Reading mutations in a minibinder against a Bet v I/Major latex protein domain

The starting design is a 65-residue minibinder with three helices, and it has no clearly defined position on its target, a Bet v I/Major latex protein domain-containing protein from flowering plants (Mesangiospermae). Every structure and outcome here comes from prediction, and nothing has been measured.

Target sequence: MALETAAGEEAGRPASLGTEKQGGGQCSSTVVMRIKAPVHLVWSIVRRFDEPHIFQPFVRGCKIHGSVAVGCVREVDFKSSFPAKSNVEKLEILDDKEHIISIRIIGGDLRLKNYSSILTANPEVIDGQPATLVTKSFVVDVPQGNTADETRHFVEFLMQCNLRSLALVSERLLAQRDLNEPPAQ

Starting design: NKEAMKMVKNLVKESEEWDPNDRLQFLEDLLEAAEITKKKSSGGLREVWKDIVKFLKGEIKKAKQ

Predicted structure:
Amino acid sequence: MALETAAGEEAGRPASLGTEKQGGGQCSSTVVMRIKAPVHLVWSIVRRFDEPHIFQPFVRGCKIHGSVAVGCVREVDFKSSFPAKSNVEKLEILDDKEHIISIRIIGGDLRLKNYSSILTANPEVIDGQPATLVTKSFVVDVPQGNTADETRHFVEFLMQCNLRSLALVSERLLAQRDLNEPPAQ
Amino acid sequence: NKEAMKMVKNLVKESEEWDPNDRLQFLEDLLEAAEITKKKSSGGLREVWKDIVKFLKGEIKKAKQ
Repeated sequence: MALETAAGEEAGRPASLGTEKQGGGQCSSTVVMRIKAPVHLVWSIVRRFDEPHIFQPFVRGCKIHGSVAVGCVREVDFKSSFPAKSNVEKLEILDDKEHIISIRIIGGDLRLKNYSSILTANPEVIDGQPATLVTKSFVVDVPQGNTADETRHFVEFLMQCNLRSLALVSERLLAQRDLNEPPAQ
Repeated sequence: NKEAMKMVKNLVKESEEWDPNDRLQFLEDLLEAAEITKKKSSGGLREVWKDIVKFLKGEIKKAKQ
């Protein structure tokens, strides 16, 4: 687990972390999505750090300087429907072998301070067909004026929207491949 | 959280230009995400997500007819 003080501490169990530490400064969670498409197809979409709009429904586009590499930064522009105009995100992990991508929010007007996330994609089989298990975890500060539950549920909603859109895009691309059967070779 | 409802309403409006089958799938995915969030919520926050669920159900009905 790359995220410190992650979901395990937050699962509502009053751990040995008694009243000395106010654990109320951060919240965390994990969302899981099963996608009926092979892992290499799903990964080919989610790995595109410079093109988040392909699957992220709230994103209009982004600007990146240079090529995609660990440490690069994208300036994401959100659609007017989103409660923020922009976000600045740093790519911390991009492992094409293990299908791991991790990002950190480092700026912009989104109220998600110290946000860090990690996404993994693992091959599965569903009903005898290749599929992908996508797991995404995050940790973030709870903004002043909000409760941890409000913050966690809002971020979970955004993540589920993003992952369901990823599933739609992936499954459509798979269906496109099936319609374009190799003609003769 | 009133920002969540506003966001959902704008997404539904933007999707009106999409292929109808893609839009219906999108709306049903939004509804599932909202239902999960509602079930985890309590108090006034649950009422916000309950309203979002109700809105999405209405839009899905319109999209099917």

Each candidate is made from, and compared with, the baseline, the best design so far. Mutations are always in the binder.

1. Glu14, in helix 1, has no defined partner. Which way does Glu14Tyr shift predicted affinity? Downward. The tyrosine leaves the binder just as unsettled, so no contacts explain the drop.

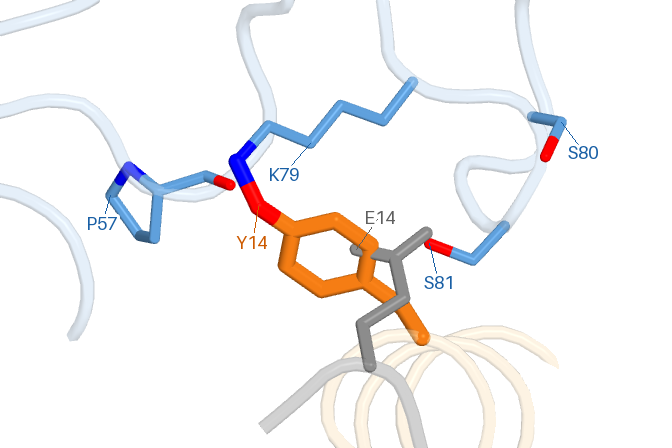
Glu14Tyr near target Pro57, Lys79, Ser80 and Ser81, with the old side chain gray, the new one orange and target residues blue. In every panel, a dashed line is a polar contact in that particular model; the discussion ignores those that don't recur across predictions.

2. Asp22, in helix 2, also lacks a known partner. If Asp22Tyr were built, would it be expected to beat the baseline? Probably not; they would be even. Trading the charge for an aromatic ring still yields no reliable placement.

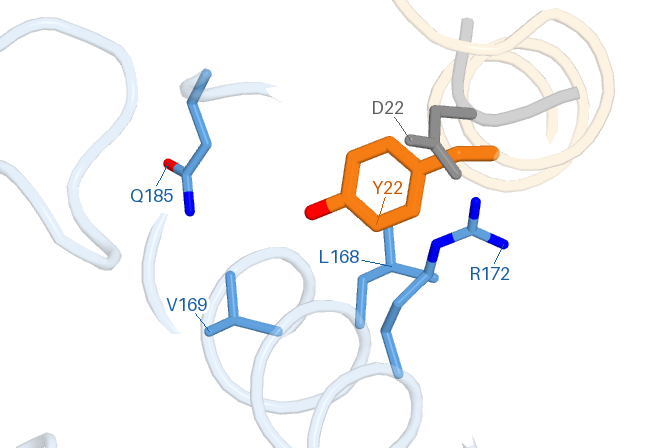
Asp22Tyr near target Leu168, Val169 and Arg172.

3. What does Leu11Phe, at another helix 1 position without defined contacts, do to predicted binding? It strengthens it greatly. The binder now settles, with Phe11 against target Phe58, Ser81 and Phe82. A broad ring probably suits these aromatic loops better than leucine does, giving the binder an anchor. This candidate becomes the baseline.

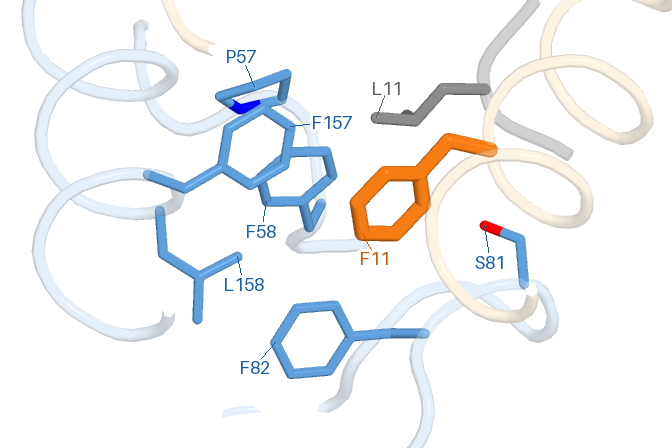
Leu11Phe near target Phe58, Ser81, Phe82 and Phe157.

4. The binder's loop residue Ser41 touches target His153, and Leu45 in helix 3 rests on target Asp149 and Glu150. In which direction does Ser41Ala/Leu45Tyr move computed affinity? Sharply downward. The binder loses its defined position, leaving no contacts to explain why, and neither mutation can be blamed alone.

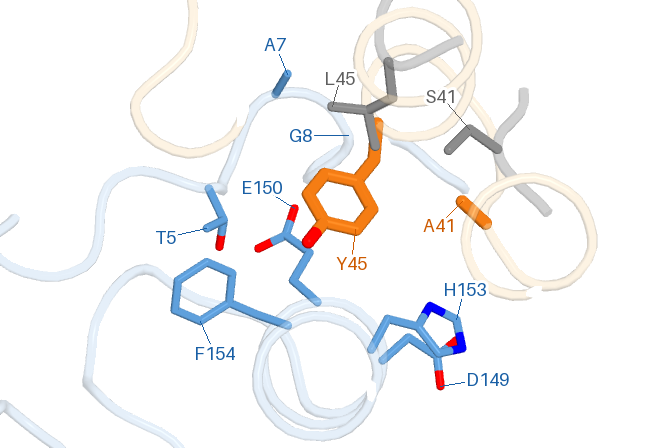
Ser41Ala/Leu45Tyr near target Asp149, Glu150, His153 and Phe154.

5. Thr37, in helix 2, contacts target His153. Would Thr37Ile outdo the baseline in predicted binding? Most likely, yes, and by far. Ile37 reaches target Glu156 and Phe157 as well as His153, and binder Glu14 gains a hydrogen bond to target Ser80. Isoleucine keeps threonine's branching but is larger and nonpolar, which probably lets it cover the phenylalanine. The mutation is carried forward.

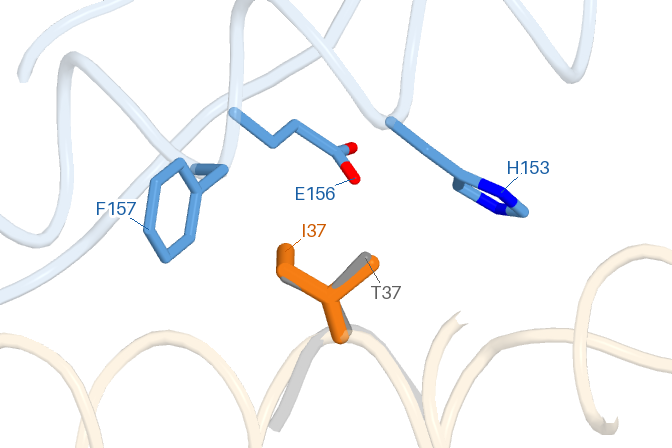
Thr37Ile near target His153, Glu156 and Phe157.

6. Met7, in helix 1, nestles among target Pro83, Phe154, Phe157 and Leu158, while Ile37 covers target His153, Glu156 and Phe157. How does Met7Gln/Ile37Ala affect modelled binding? It weakens it severely. Neither new residue holds a lasting contact, the binder shifts, and its Phe11 leaves target Ser81 and Phe82. Making one side chain polar and the other short plausibly strips the cover from this hydrophobic patch, though their shares are unknown.

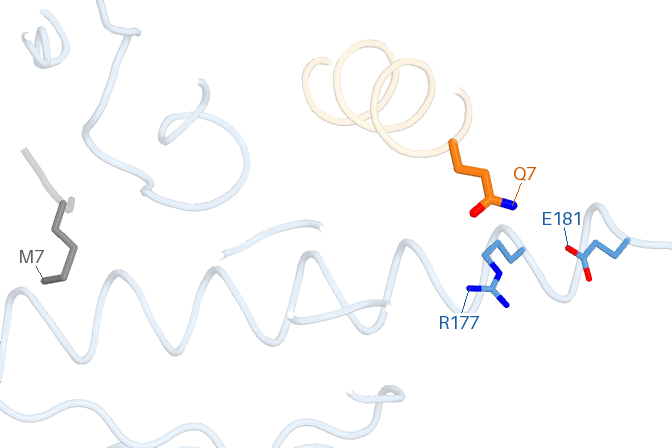
Met7Gln near target Arg177 and Glu181, with the old binder laid onto the candidate's pose.

7. Ala33, in helix 2, lies against target Phe157. Where does Ala33Val send predicted affinity? Steeply down. Valine adds contacts with target Gln160 and Arg164, but binder Phe26 loses target Phe58, binder Ile36 loses target Gln160, and binder Glu14 loses its hydrogen bond to target Ser80. The branched side chain may prop apart surfaces that alanine lets lie close.

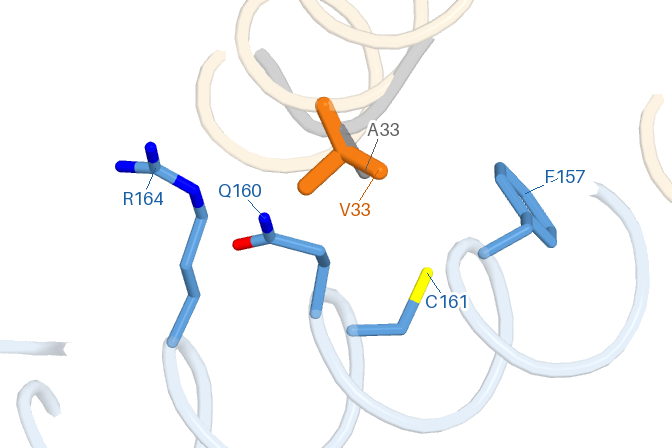
Ala33Val near target Phe157, Gln160, Cys161 and Arg164.

8. Ile36, in helix 2, leans on target Gln160. Is Ile36His expected to bind better than the baseline? Probably not; the two come out level. Histidine keeps the contact and adds a hydrogen bond to that glutamine, which may only repay the cost of taking polar groups out of water. The baseline stays.

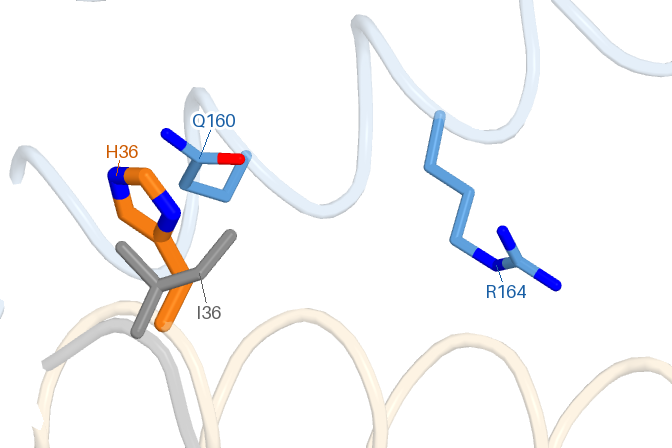
Ile36His near target Gln160 and Arg164.

9. In helix 2, Asp29 touches target Arg164, and Lys40 forms a salt bridge with target Glu156. What does Asp29Tyr/Lys40Gln do to computed binding? It weakens it. Tyr29 extends to target Leu168, but Gln40 only grazes target His153 and Glu156, and binder Glu14 loses its hydrogen bond to target Ser80. The ring may fit awkwardly, although the pair cannot be separated here.

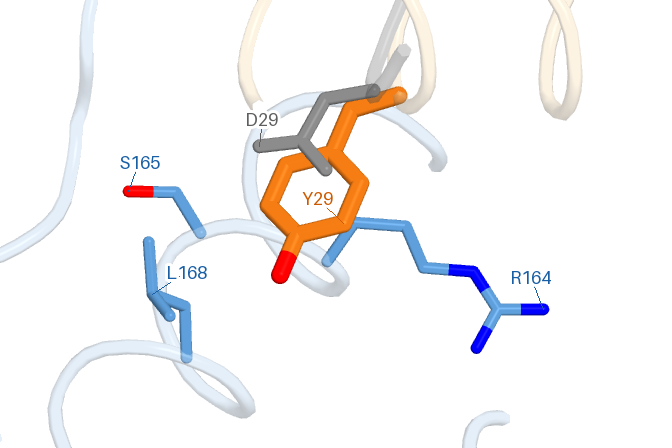
Asp29Tyr near target Arg164, Ser165 and Leu168.

10. Ile37 sits on target His153, Glu156 and Phe157, beside the salt bridge from binder Lys40 to Glu156. Which way does predicted affinity go with Ile37His/Lys40Gln? Far down. His37 hydrogen-bonds to target His153 and Gln160, but the bridge is gone, the binder moves, and its Phe11 slips off target Ser81 and Phe82. Position 37 may prefer nonpolar packing to hydrogen bonds, though it does not change alone.

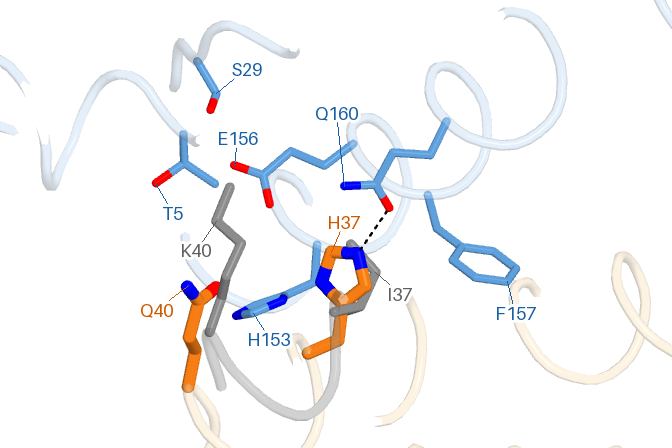
Ile37His/Lys40Gln near target His153, Glu156, Phe157 and Gln160.

11. In helix 2, Gln25 meets target Leu168 and Ala33 meets target Phe157. Would Gln25Phe/Ala33Val be predicted to beat the baseline? Probably not; it would fall far short. No dependable placement remains. Ala33Val is very costly alone and could account for the loss, leaving the effect of Phe25 unknown.

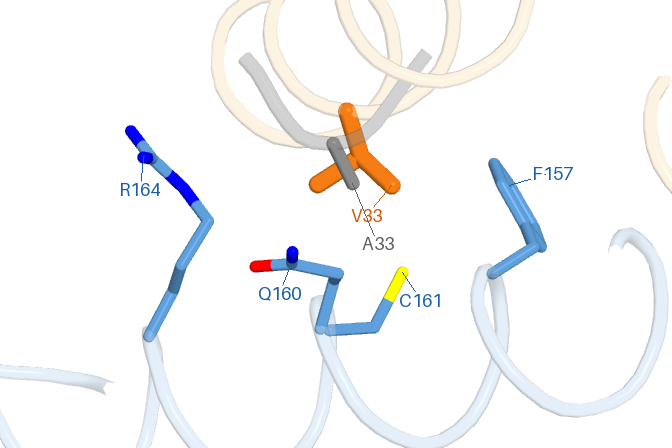
Ala33Val near target Phe157, Gln160, Cys161 and Arg164.

12. Asp29 contacts target Arg164, and Lys40 pairs with target Glu156. What is the predicted effect of Asp29Ile/Lys40Arg on binding? It strengthens it. Ile29 fits against target Cys161, Arg164, Ser165 and Leu168, while Arg40 keeps the salt bridge and also lies along Glu156. Binder Gln25 gains a hydrogen bond to target Arg172, as does binder Glu14 to the backbone of target Ser80. Fuller packing along the target helix is a likely reason, and both mutations enter the baseline together.

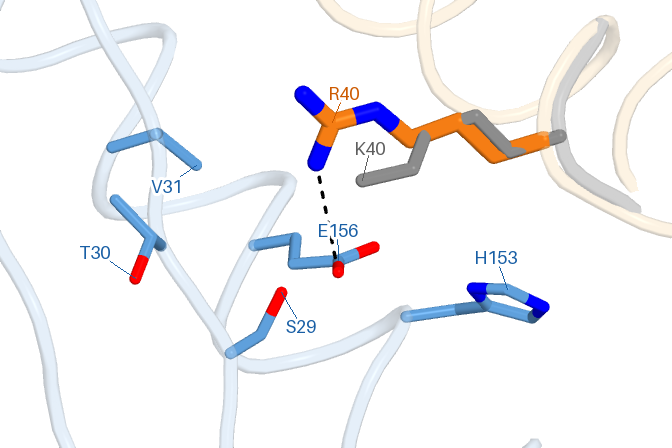
Lys40Arg near target Val31, His153 and Glu156.

13. Leu45 now rests on target Asp149, Glu150 and His153. In which direction does Leu45Tyr shift expected affinity? Neither; it is likely unchanged. Tyrosine keeps all three partners and hydrogen-bonds to target Thr147. This polar edge seems to accept either side chain on the present baseline, despite the loss in candidate 4. Leucine stays.

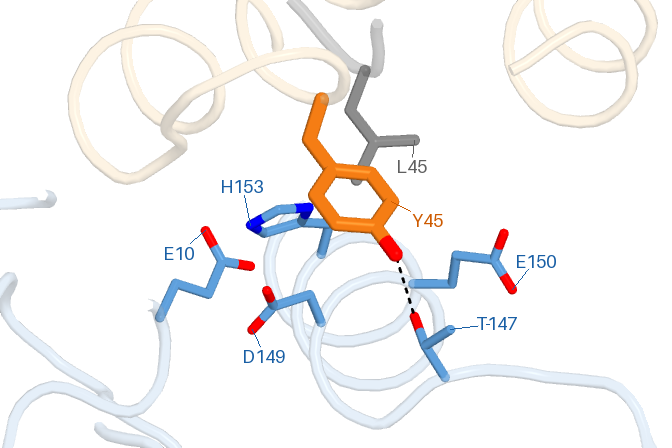
Leu45Tyr near target Thr147, Asp149, Glu150 and His153.

14. Asn1, at the binder's tip, only brushes target Glu150. Would Asn1His surpass the baseline in modelled binding? Probably not; they would tie. Histidine hydrogen-bonds to Glu150, but a bond from a presumably mobile, exposed chain end may be worth little.

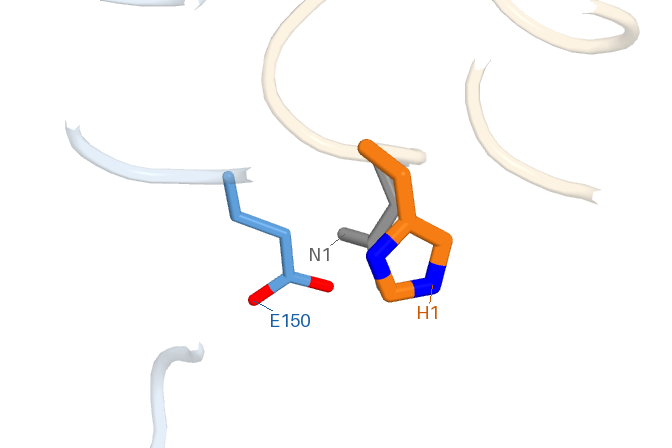
Asn1His near target Glu150.

15. Phe11 presses on target Phe58, Ser81 and Phe82. What does Phe11Tyr do to predicted binding? Nothing notable; it holds steady. Tyrosine retains those partners and hydrogen-bonds to the backbone of target Lys79 and Phe82, while binder Glu14 loses contacts with target Ser80 and Ser81. The ring seems to matter most, with the polar gains and losses perhaps cancelling. Phenylalanine stays.

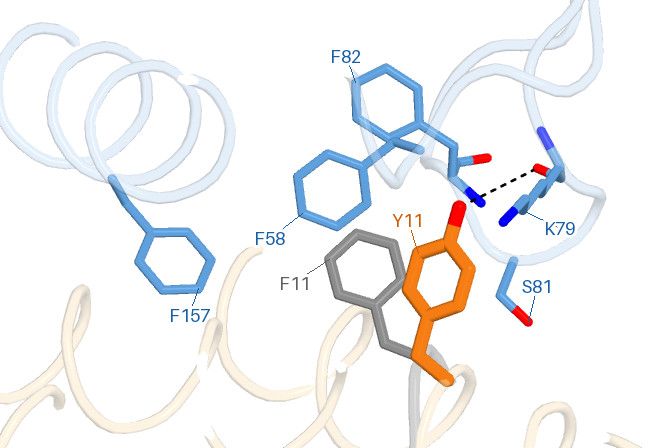
Phe11Tyr near target Phe58, Lys79, Ser81 and Phe82.

16. Ser41 lies against target His153. Does Ser41Ala move computed affinity up or down? Neither way. Alanine keeps the contact, though binder Leu45 loses its own with His153, so the hydroxyl appears dispensable here. Both mutations from candidate 4 are thus tolerated singly on this baseline; their earlier cost may reflect the combination or the weaker design that carried them.

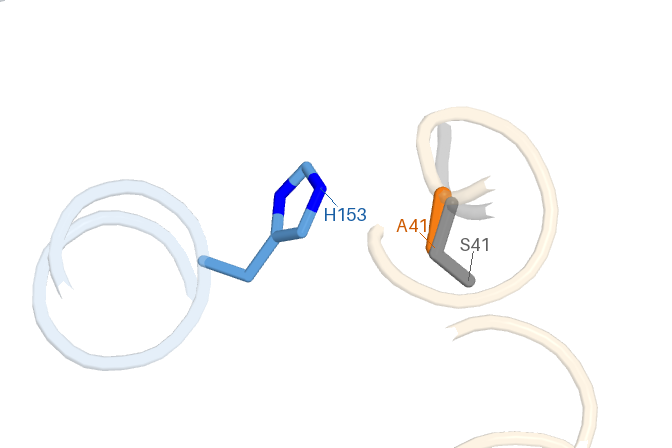
Ser41Ala near target His153.

17. Arg40 runs alongside target Glu156 and forms a salt bridge with it. Would Arg40Gln be expected to improve on the baseline? Probably not; they would be about equal. Glutamine only skims target His153 and Glu156, so the bridge seems to add little. That points toward positions 29 and 37 as the main influences in candidates 9, 10 and 12, although the baseline differs. Arginine stays.

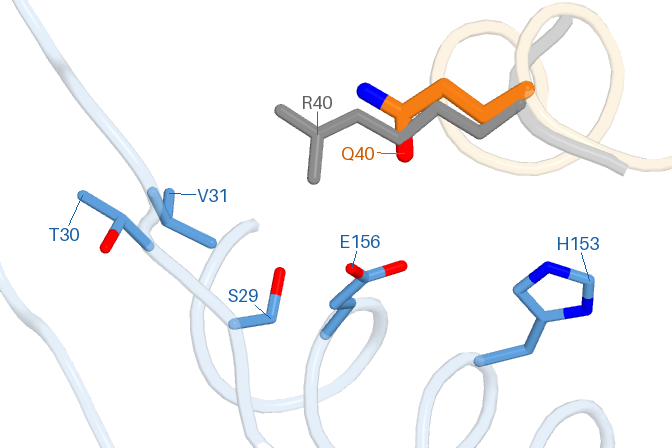
Arg40Gln near target Val31, His153 and Glu156.

18. Ile29 contacts target Cys161, Arg164, Ser165 and Leu168, and Ser41 touches target His153. How does Ile29Asn/Ser41His change predicted binding? It weakens it. Asn29 hydrogen-bonds to the backbone of Cys161 but loses the other three partners, and His41 hydrogen-bonds to His153. The new bonds probably fail to replace isoleucine's packing, though His41 could also contribute to the drop.

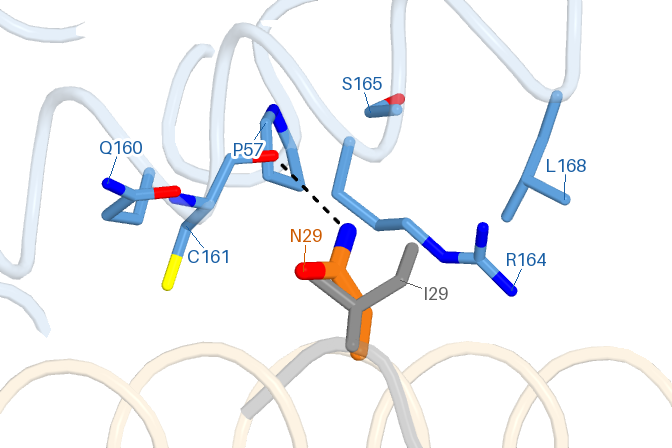
Ile29Asn near target Cys161, Arg164, Ser165 and Leu168.

The best design overall is candidate 12, carrying Leu11Phe/Asp29Ile/Thr37Ile/Lys40Arg. It is predicted to bind far better than the start, with a well-defined interface.

Final design: NKEAMKMVKNFVKESEEWDPNDRLQFLEILLEAAEIIKKRSSGGLREVWKDIVKFLKGEIKKAKQ

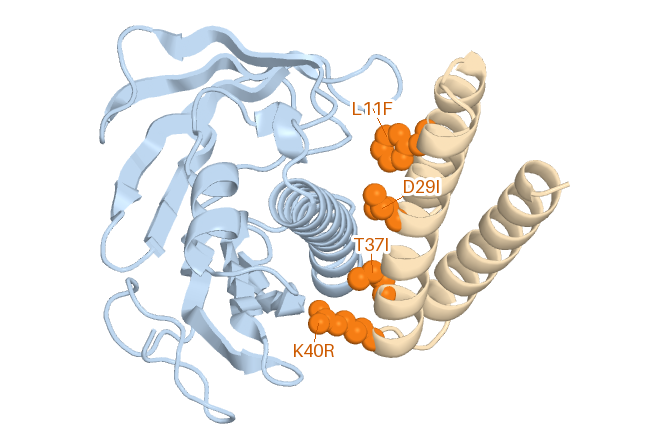
The final complex, with the target pale blue, the binder pale orange and side chains that differ from the start as orange spheres.

The predictions favor a binder that covers two neighboring target surfaces: the loops bearing Phe58 and Phe82, and the helical face from His153 to Leu168. The clearest gains come from an aromatic ring at binder position 11, either phenylalanine or tyrosine, and from isoleucine at 37. Position 33 does best kept small against target Phe157. With less certainty, since they change only in pairs, isoleucine is favored at 29 and methionine at 7. Binder Val8, Phe26, Leu30 and Trp49 add untested hydrophobic contacts, and Glu14 hydrogen-bonds to target Ser80 and Ser81.

Binder positions 1, 36, 40, 41 and 45 tolerate the single substitutions tried, and extra hydrogen bonds at 1, 36 and 45 bring no predicted gain. The predictions argue against valine at 33, against tyrosine at 14 in the starting design and, more tentatively, against trading the nonpolar side chains at 7, 29 and 37 for polar or much smaller ones.